# A Nanobody at a β-Strand of an OmpA Family Protein

A tyrosine at the end of a β-strand was the most distinctive residue of the site, lying between a helix rich in aliphatic side chains and a proline-bearing loop. The target was an OmpA family protein from an unclassified Boseongicola, possibly a single domain of it, and the binder was a nanobody. All structures were computed, and each effect on binding was a judgment drawn from the predicted interface rather than a measurement.

Target sequence: MGTARDLIVVLNPQNAPAPGSEVSVYLPVRFAFDSDRLSDAARRNLAVISEAMLAPEFGDVIFTVEGHTDASGSAAYNEGLSLRRARSAADYLVRLGVPRSRLAVRGLGETAPLPGADPLAAEQRRVEFVRRF

Starting nanobody: EVQLVESGGGVVQPGGSLRLSCAASGSSYIIDIMAWYRQAPGKQRELVALIRRDGTTESADSVKGRFTISRVNAKDTVYLQMNSLRPEDTALYYCYMFIRFDNFKVKYWGQGTLVTVSS

Structure prediction before any mutation:
């Protein structure tokens, strides 16, 4: 069972979700503190995500790449850093063959933490992949 | 595949009560967190309350003592009992579920249910 196939099932439900709902997947594309550089592990996970995004089931579906930071530092700085993280991931997806027209990029800074987790934790420094219906 | 269906919103006078519910359909995986968020006009979406699989909860300070979150794991359903409602509770309330799969996690958001508190 491949992770890309599971991602396709989650992101492409056979029954249309209610309008305005969204699905966001978190496969570790995580960053070191204060960094927008992709590790080898992040690149491997982006390859899996690109395989899912390129599946024929999606056609011209646009995915949003959302960047996030932990709660340290200023909100303005974190917005910029999160946008750079999202751009780094999106640029890599384009290099893997995902058309740029199918990717939107957002930087959310520290404003959308993983709930129930420490806002300063390393796992907050991440990129998420979102389909909105 | 998973979809979230919210219900229970409406118009109520200050001091009134509402009970929101949200059910996940088609889930075969572990739901780690069920939560309610809200977004008032011109404001950012904010966490109202969450409940973990073990039943532990967290709530925003602004709703403590007035709102109670609960979950029924056998039905993949979360509830928000809202008492002593105030005009500032007026918002679109979103169901949220954080679901663990073997190799990744998924955030599911509902479409929102409107709560209006006005005299």
């Amino acid at each position: 069972m491949g992770t890309a196939r599971d991602l396709i099932v989650v992101l492409n439900p056979q029954n249309a979700p209610a309008p305005g709902s969204e699905v966001s997947v978190y496969l570790p594309v995580r960053f070191a503190f204060d960094s927008d550089r992709l590790s080898d592990a992040a690149r491997r996970n982006l390859a899996v995500i690109s395989e899912a995004m390129l599946a024929p089931e999606f056609g011209d579906v646009i995915f949003t790449v959302e960047g996030h930071t932990d709660a340290s530092g200023s909100a303005a700085y974190n917005e910029g850093l999160s946008l750079r993280r999202a751009r780094s991931a999106a640029d890599y997806l384009v290099r893997l063959g995902v058309p740029r027209s199918r990717l939107a990029v957002r930087g959310l800074g520290e404003t959308a933490p993983l709930p129930g987790a420490d806002p300063l934790a390393a796992e907050q420094r991440r990129v998420e992949f979102v389909r909105r219906f | 595949e998973v979809q979230l269906v919210e219900s229970g919103g409406g118009v109520v006078q200050p001091g009134g009560s509402l009970r929101l519910s949200c059910a996940a359909s088609g889930s075969s995986y572990i739901i780690d967190i069920m939560a309610w968020y809200r977004q008032a006009p011109g404001k950012q979406r904010e966490l109202v309350a969450l409940i973990r699989r073990d039943g532990t909860t967290e709530s925003a300070d602004s709703v403590k003592g007035r709102f109670t979150i609960s979950r029924v794991n056998a039905k993949d359903t979360v509830y928000l009992q809202m008492n002593s409602l105030r005009p500032e509770d007026t918002a679109l309330y979103y169901c949220y579920m954080f679901i663990r799969f073997d190799n990744f996690k998924v955030k599911y958001w509902g479409q929102g249910t409107l709560v209006t508190v006005s005299s």

Residues are numbered sequentially along each chain, without an antibody numbering scheme. In the starting model, the nanobody's CDR3 and the adjoining framework ran along the target strand, with binder residues 105, 107 and 109 forming backbone hydrogen bonds to target Tyr26, Ser24 and Glu22. Binder Phe104 lay against the target's helix at Asp6, Leu7 and Val10, while binder Leu50 and Tyr96 met target Pro115. Each variant was built on, and compared with, the best design so far, called the template.

## K105M

Replacing Lys105 in CDR3 with methionine improved the modelled interface, and the variant became the template. Both residues hydrogen-bonded through their backbone to target Tyr26 and packed against it, so the contacts did not explain the gain. A flexible, uncharged side chain may have suited the aromatic ring better. Elsewhere, binder Phe101 left target Val10, and binder Lys107 stopped packing against target Ser24.

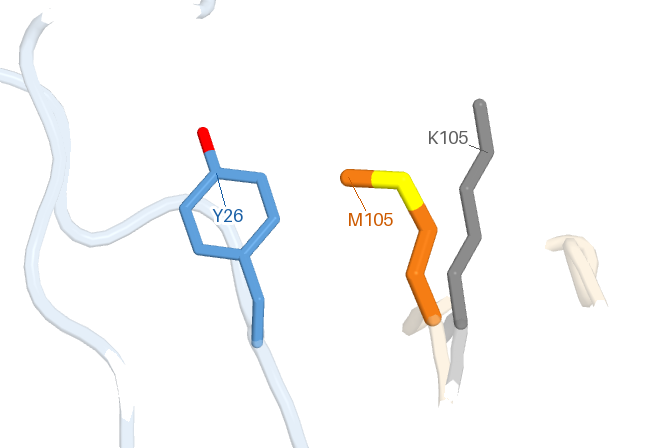
K105M beside Tyr26, with the old side chain in gray, the new one in orange and target residues in blue. In every panel, a dashed line is a polar contact in that particular model; the description keeps to bonds found in a majority of the models.

## Y96R

The predicted effect of Y96R, at the base of CDR3, was strongly negative. Tyrosine had rested against target Pro115, whereas arginine found no lasting partner. Aromatic rings stack well on proline, and a charged side chain was probably a poor substitute. Binder Phe98 picked up a contact with Pro115, but binder Phe104 lost its hold on target Val10.

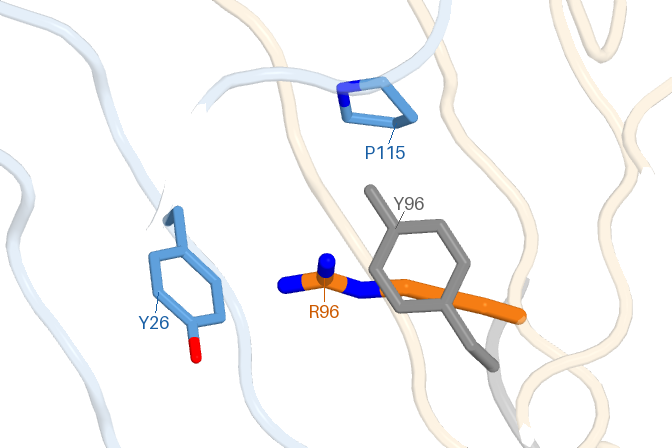
Y96R with target Tyr26 and Pro115.

## N103F, F104A and Y108E

With these three CDR3 replacements, the modelled interface deteriorated sharply. Alanine at 104 gave up target Asp6, Leu7, Val10 and Leu27 and packed only against Val25, while the new Phe103 took over much of the helix surface. Glu108 merely grazed target Val23, where tyrosine had packed, and the backbone bond from binder Trp109 to target Glu22 disappeared. Weaker nonpolar packing and frayed strand pairing were both plausible causes, but no single replacement could be blamed.

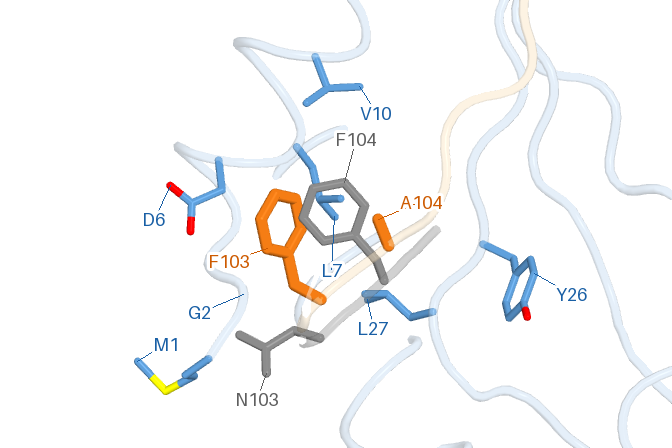
N103F and F104A with target Met1, Gly2, Asp6, Leu7, Val10, Tyr26 and Leu27.

## I33Q, R100L and Y108F

Combining I33Q in CDR1 with R100L and Y108F in CDR3 had a negative predicted effect. Position 33 stayed at the fringe of target Pro115, and Leu100 lost the arginine's faint contact with target Glu123. Phe108 kept target Val23 and added Val10, although binder Phe104 lost that same valine. Binder Glu1 also dropped its hydrogen bond to the backbone of target Asn15. The responsible replacement remained unidentified.

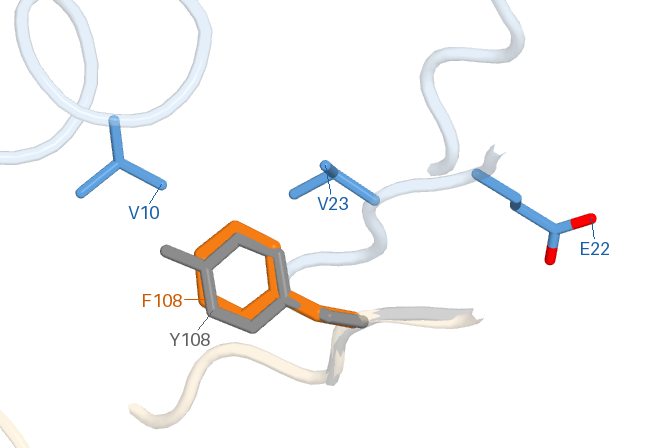
Y108F with target Val10, Glu22 and Val23.

## Y108T

Y108T alone caused a large deterioration of the modelled interface. The binder's tyrosine had covered target Val23, but threonine only brushed Val23 and Glu22. Although threonine is well suited to β-strands, it was probably too short to shield this nonpolar spot. The result suggested that losing the ring could also have hurt the earlier variant containing Y108E.

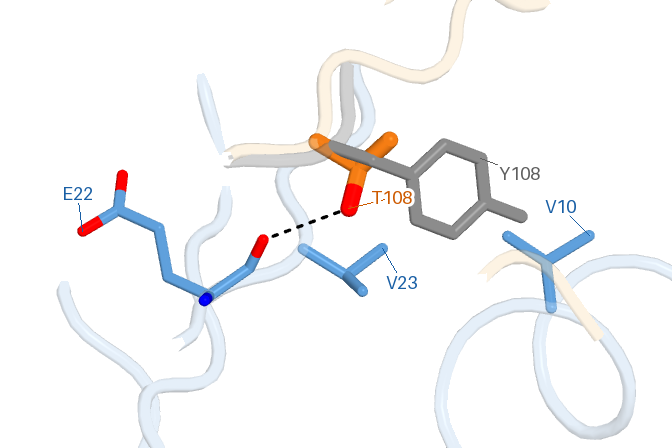
Y108T with target Val10, Glu22 and Val23.

## L50V

Shortening Leu50 in CDR2 to valine gave a negative predicted effect. Leucine had reached target Pro115, while valine, one carbon smaller, made no persistent contact with the target. Binder Phe101 regained target Val10, but the template remained ahead. Nonpolar character was apparently insufficient at position 50 without the length to reach the proline.

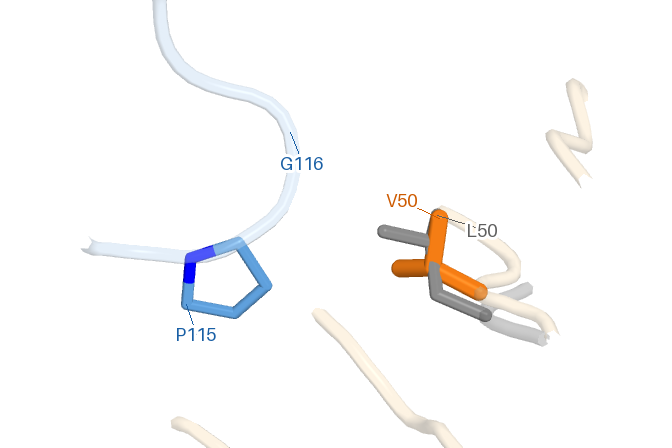
L50V with target Pro115 and Gly116.

## K107Q

The modelled interface improved with K107Q in CDR3, and this replacement was carried forward. Lysine had formed a salt bridge with target Glu128, but it also lay near the positive charge of target Arg126. Glutamine kept the backbone pairing with target Ser24 and made side-chain hydrogen bonds to Ser24 and Glu128. A neutral amide probably satisfied these polar groups without the repulsion. Binder Phe101 and Val106 also gained contact with target Val10 and Val25, respectively.

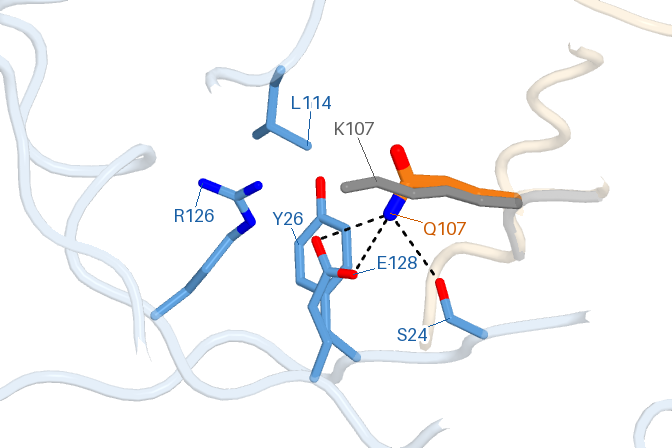
K107Q with target Ser24, Tyr26, Leu114, Arg126 and Glu128.

## F101D

For F101D in CDR3, the predicted effect was negative. Phenylalanine had leaned on target Val10, whereas aspartate engaged nothing consistently, and binder Phe104 slipped away from target Val25. A carboxylate offers little to a valine, and the nearby target Asp6 may have made a negative charge less welcome still.

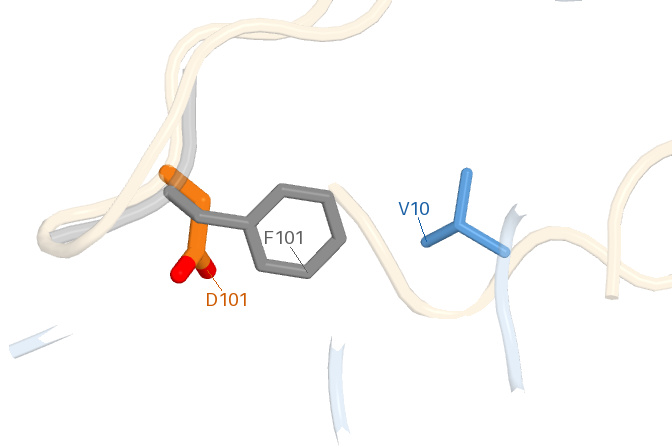
F101D with target Val10.

## F101V, D102G and F104W

Together, these three CDR3 replacements improved the modelled interface, and all entered the template. Val101 kept target Val10 and added Asp6. Gly102 lightly touched Asp6, where aspartate had made no stable contact.

The most extensive change was at binder position 104. Tryptophan relinquished target Asp6 and Val10 but kept Leu7, Val25 and Leu27, and extended to Gly2, Tyr26, Val48 and Ile49. It also hydrogen-bonded to the backbone of target Thr3. The larger indole appeared to fill the hollow between helices and strand more deeply, and glycine may have eased the loop's turn. Because the replacements arrived together, the credit belonged to the set.

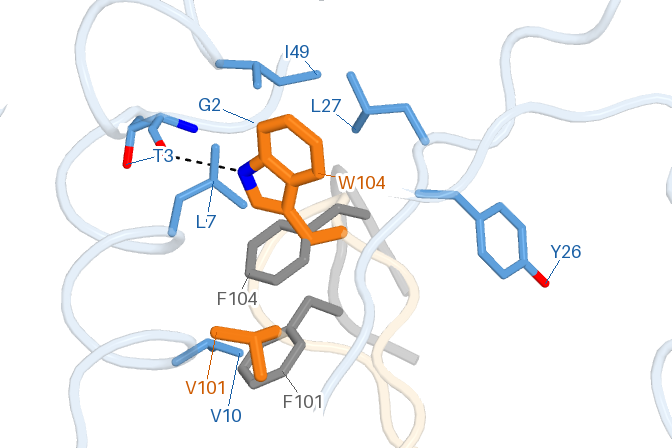
F104W and F101V with target Gly2, Thr3, Leu7, Val10, Tyr26, Leu27 and Ile49.

## Y29K

Y29K in CDR1 left the modelled interface essentially unchanged, so the template was retained. Tyrosine had only skimmed target Val9, and lysine made no regular contact. Binder Asn103 gained a hydrogen bond to the backbone of target Met1, while binder Trp104 lost target Tyr26. Position 29 seemed too peripheral to matter much.

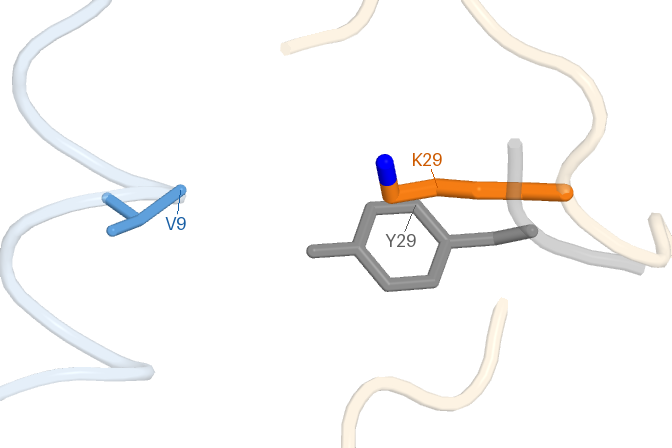
Y29K with target Val9.

## Q107H

When histidine replaced Gln107 in CDR3, the modelled interface deteriorated. Histidine still hydrogen-bonded to target Glu128 and now packed against Tyr26, but both the backbone and side-chain bonds to target Ser24 were lost. Binder Trp104 also parted from Tyr26, and binder Leu47 from target Pro115. The rigid ring probably fitted the strand pairing less well than the flexible glutamine.

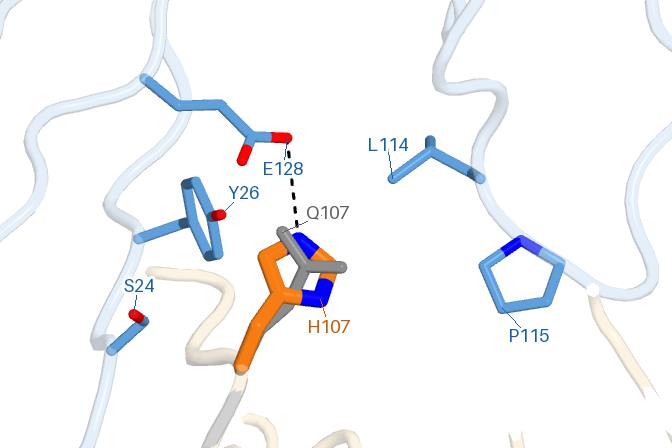
Q107H with target Ser24, Tyr26, Leu114, Pro115 and Glu128.

## V101I, W104F and M105F

The predicted effect of this CDR3 combination was negative. Ile101 lost target Asp6 and hardly reached Val10. Phe104 returned to those residues, giving up target Tyr26, Val48, Ile49 and the hydrogen bond to Thr3. Phe105 preserved the contacts with target Tyr26 but lost Pro28. The pattern was consistent with an advantage for tryptophan's deeper fit, without isolating it.

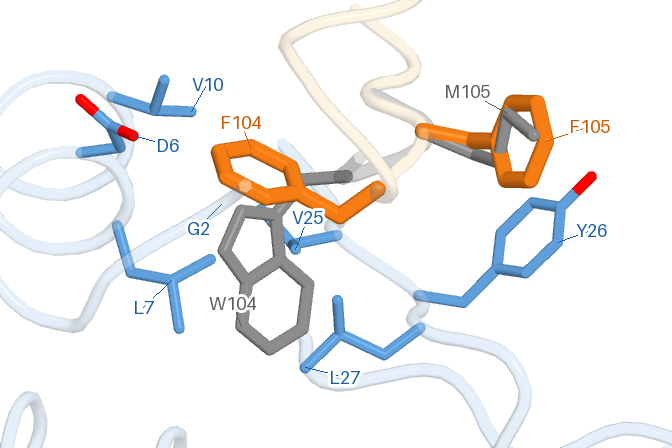
W104F and M105F with target Gly2, Asp6, Leu7, Val10, Val25, Tyr26 and Leu27.

## F98H

F98H in CDR3 had a neutral predicted effect and was not adopted. Phenylalanine had packed against target Tyr26, and histidine hydrogen-bonded to it instead, while binder Gln107 gained a contact with the same residue. Tyrosine offers both a ring and a hydroxyl, so one kind of interaction may have compensated for the other.

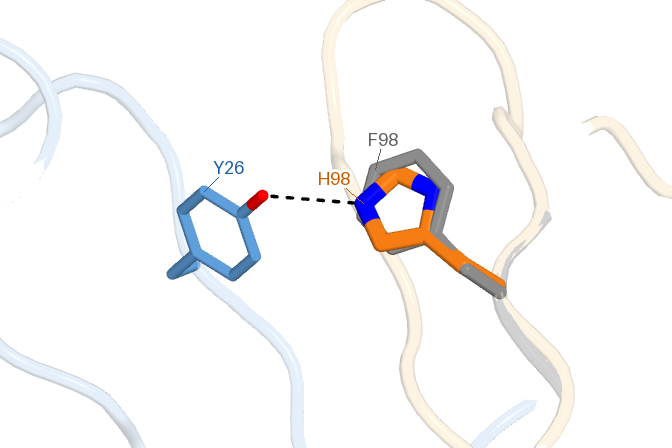
F98H with target Tyr26.

## N103G, V106L and Y108W

The modelled interface deteriorated after N103G, V106L and Y108W were introduced into CDR3. Gly103 lost the asparagine's contact with target Met1. Leu106 met target Val10 and Val25 as valine had, and Trp108 added target Pro17 to Val23. Meanwhile, binder Trp104 lost target Tyr26 and Leu27, and binder Val101 lost target Asp6. The bulkier side chains may have displaced the loop, or glycine may have loosened it.

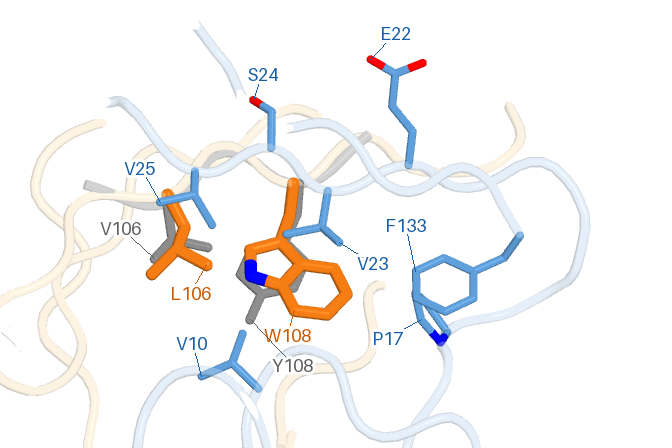
V106L and Y108W with target Val10, Pro17, Glu22, Val23, Ser24, Val25 and Phe133.

## F98L, I99V and M105F

These CDR3 replacements made little difference to the modelled interface, and the template stood. Leu98 kept only a marginal contact with target Tyr26, and position 99 stayed clear of the target. Phe105 again held Tyr26 and lost Pro28, while binder Trp104 gained target Phe129. Phenylalanine at 105 was thus tolerated in this setting, hinting that the earlier loss with V101I, W104F and M105F arose at 101 or 104.

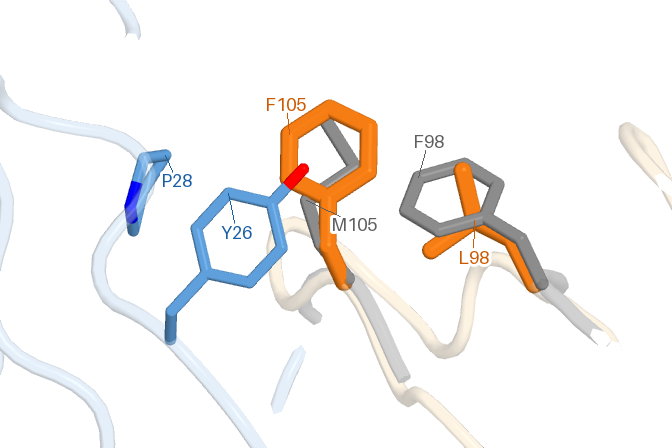
M105F and F98L with target Tyr26 and Pro28.

## N103F

On its own, N103F in CDR3 was neutral in its predicted effect and was not kept. Asparagine had packed against target Met1, and phenylalanine added Gly2. Extra contact with a presumably mobile chain end seemed to bring little. The replacement was therefore an unlikely sole cause of the earlier sharp loss with F104A and Y108E, although the template had since changed.

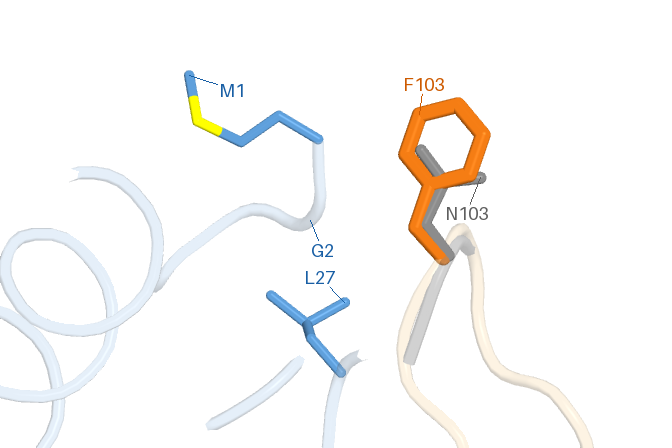
N103F with target Met1, Gly2 and Leu27.

## The final design

The best design carried F101V, D102G, F104W, K105M and K107Q, all in CDR3. Its interface was predicted with confidence and was greatly improved over that of the starting model.

Final nanobody: EVQLVESGGGVVQPGGSLRLSCAASGSSYIIDIMAWYRQAPGKQRELVALIRRDGTTESADSVKGRFTISRVNAKDTVYLQMNSLRPEDTALYYCYMFIRVGNWMVQYWGQGTLVTVSS

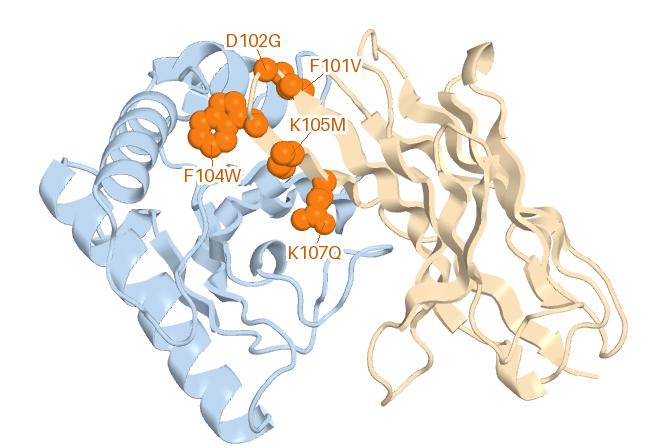
The final complex, with the target in pale blue, the binder in pale orange and the side chains that differ from the start as orange spheres.

## What the target wanted from a binder

The predictions favored a binder strand paired with target Glu22, Ser24 and Tyr26 through the backbones of positions 109, 107 and 105. Along it, methionine was preferred to lysine at 105, beside Tyr26. At 107, glutamine outperformed lysine and histidine, bonding to target Ser24 and Glu128 without placing a charge near Arg126.

Nonpolar packing flanked this strand. The favored arrangement put tryptophan at 104, reaching target Leu7, Val48 and Ile49, together with valine at 101 and glycine at 102. Binder Val106 covered target Val10 and Val25, and Tyr108 covered Val23. Target Pro115 formed a second anchor, served by the ring of binder Tyr96 and the reach of Leu50.

The models argued against arginine at 96, aspartate at 101, shorter side chains at 50 or 108, and replacements that disturbed the strand pairing. Positions 29, 98 and 103 tolerated the single replacements tried, but offered no predicted gain.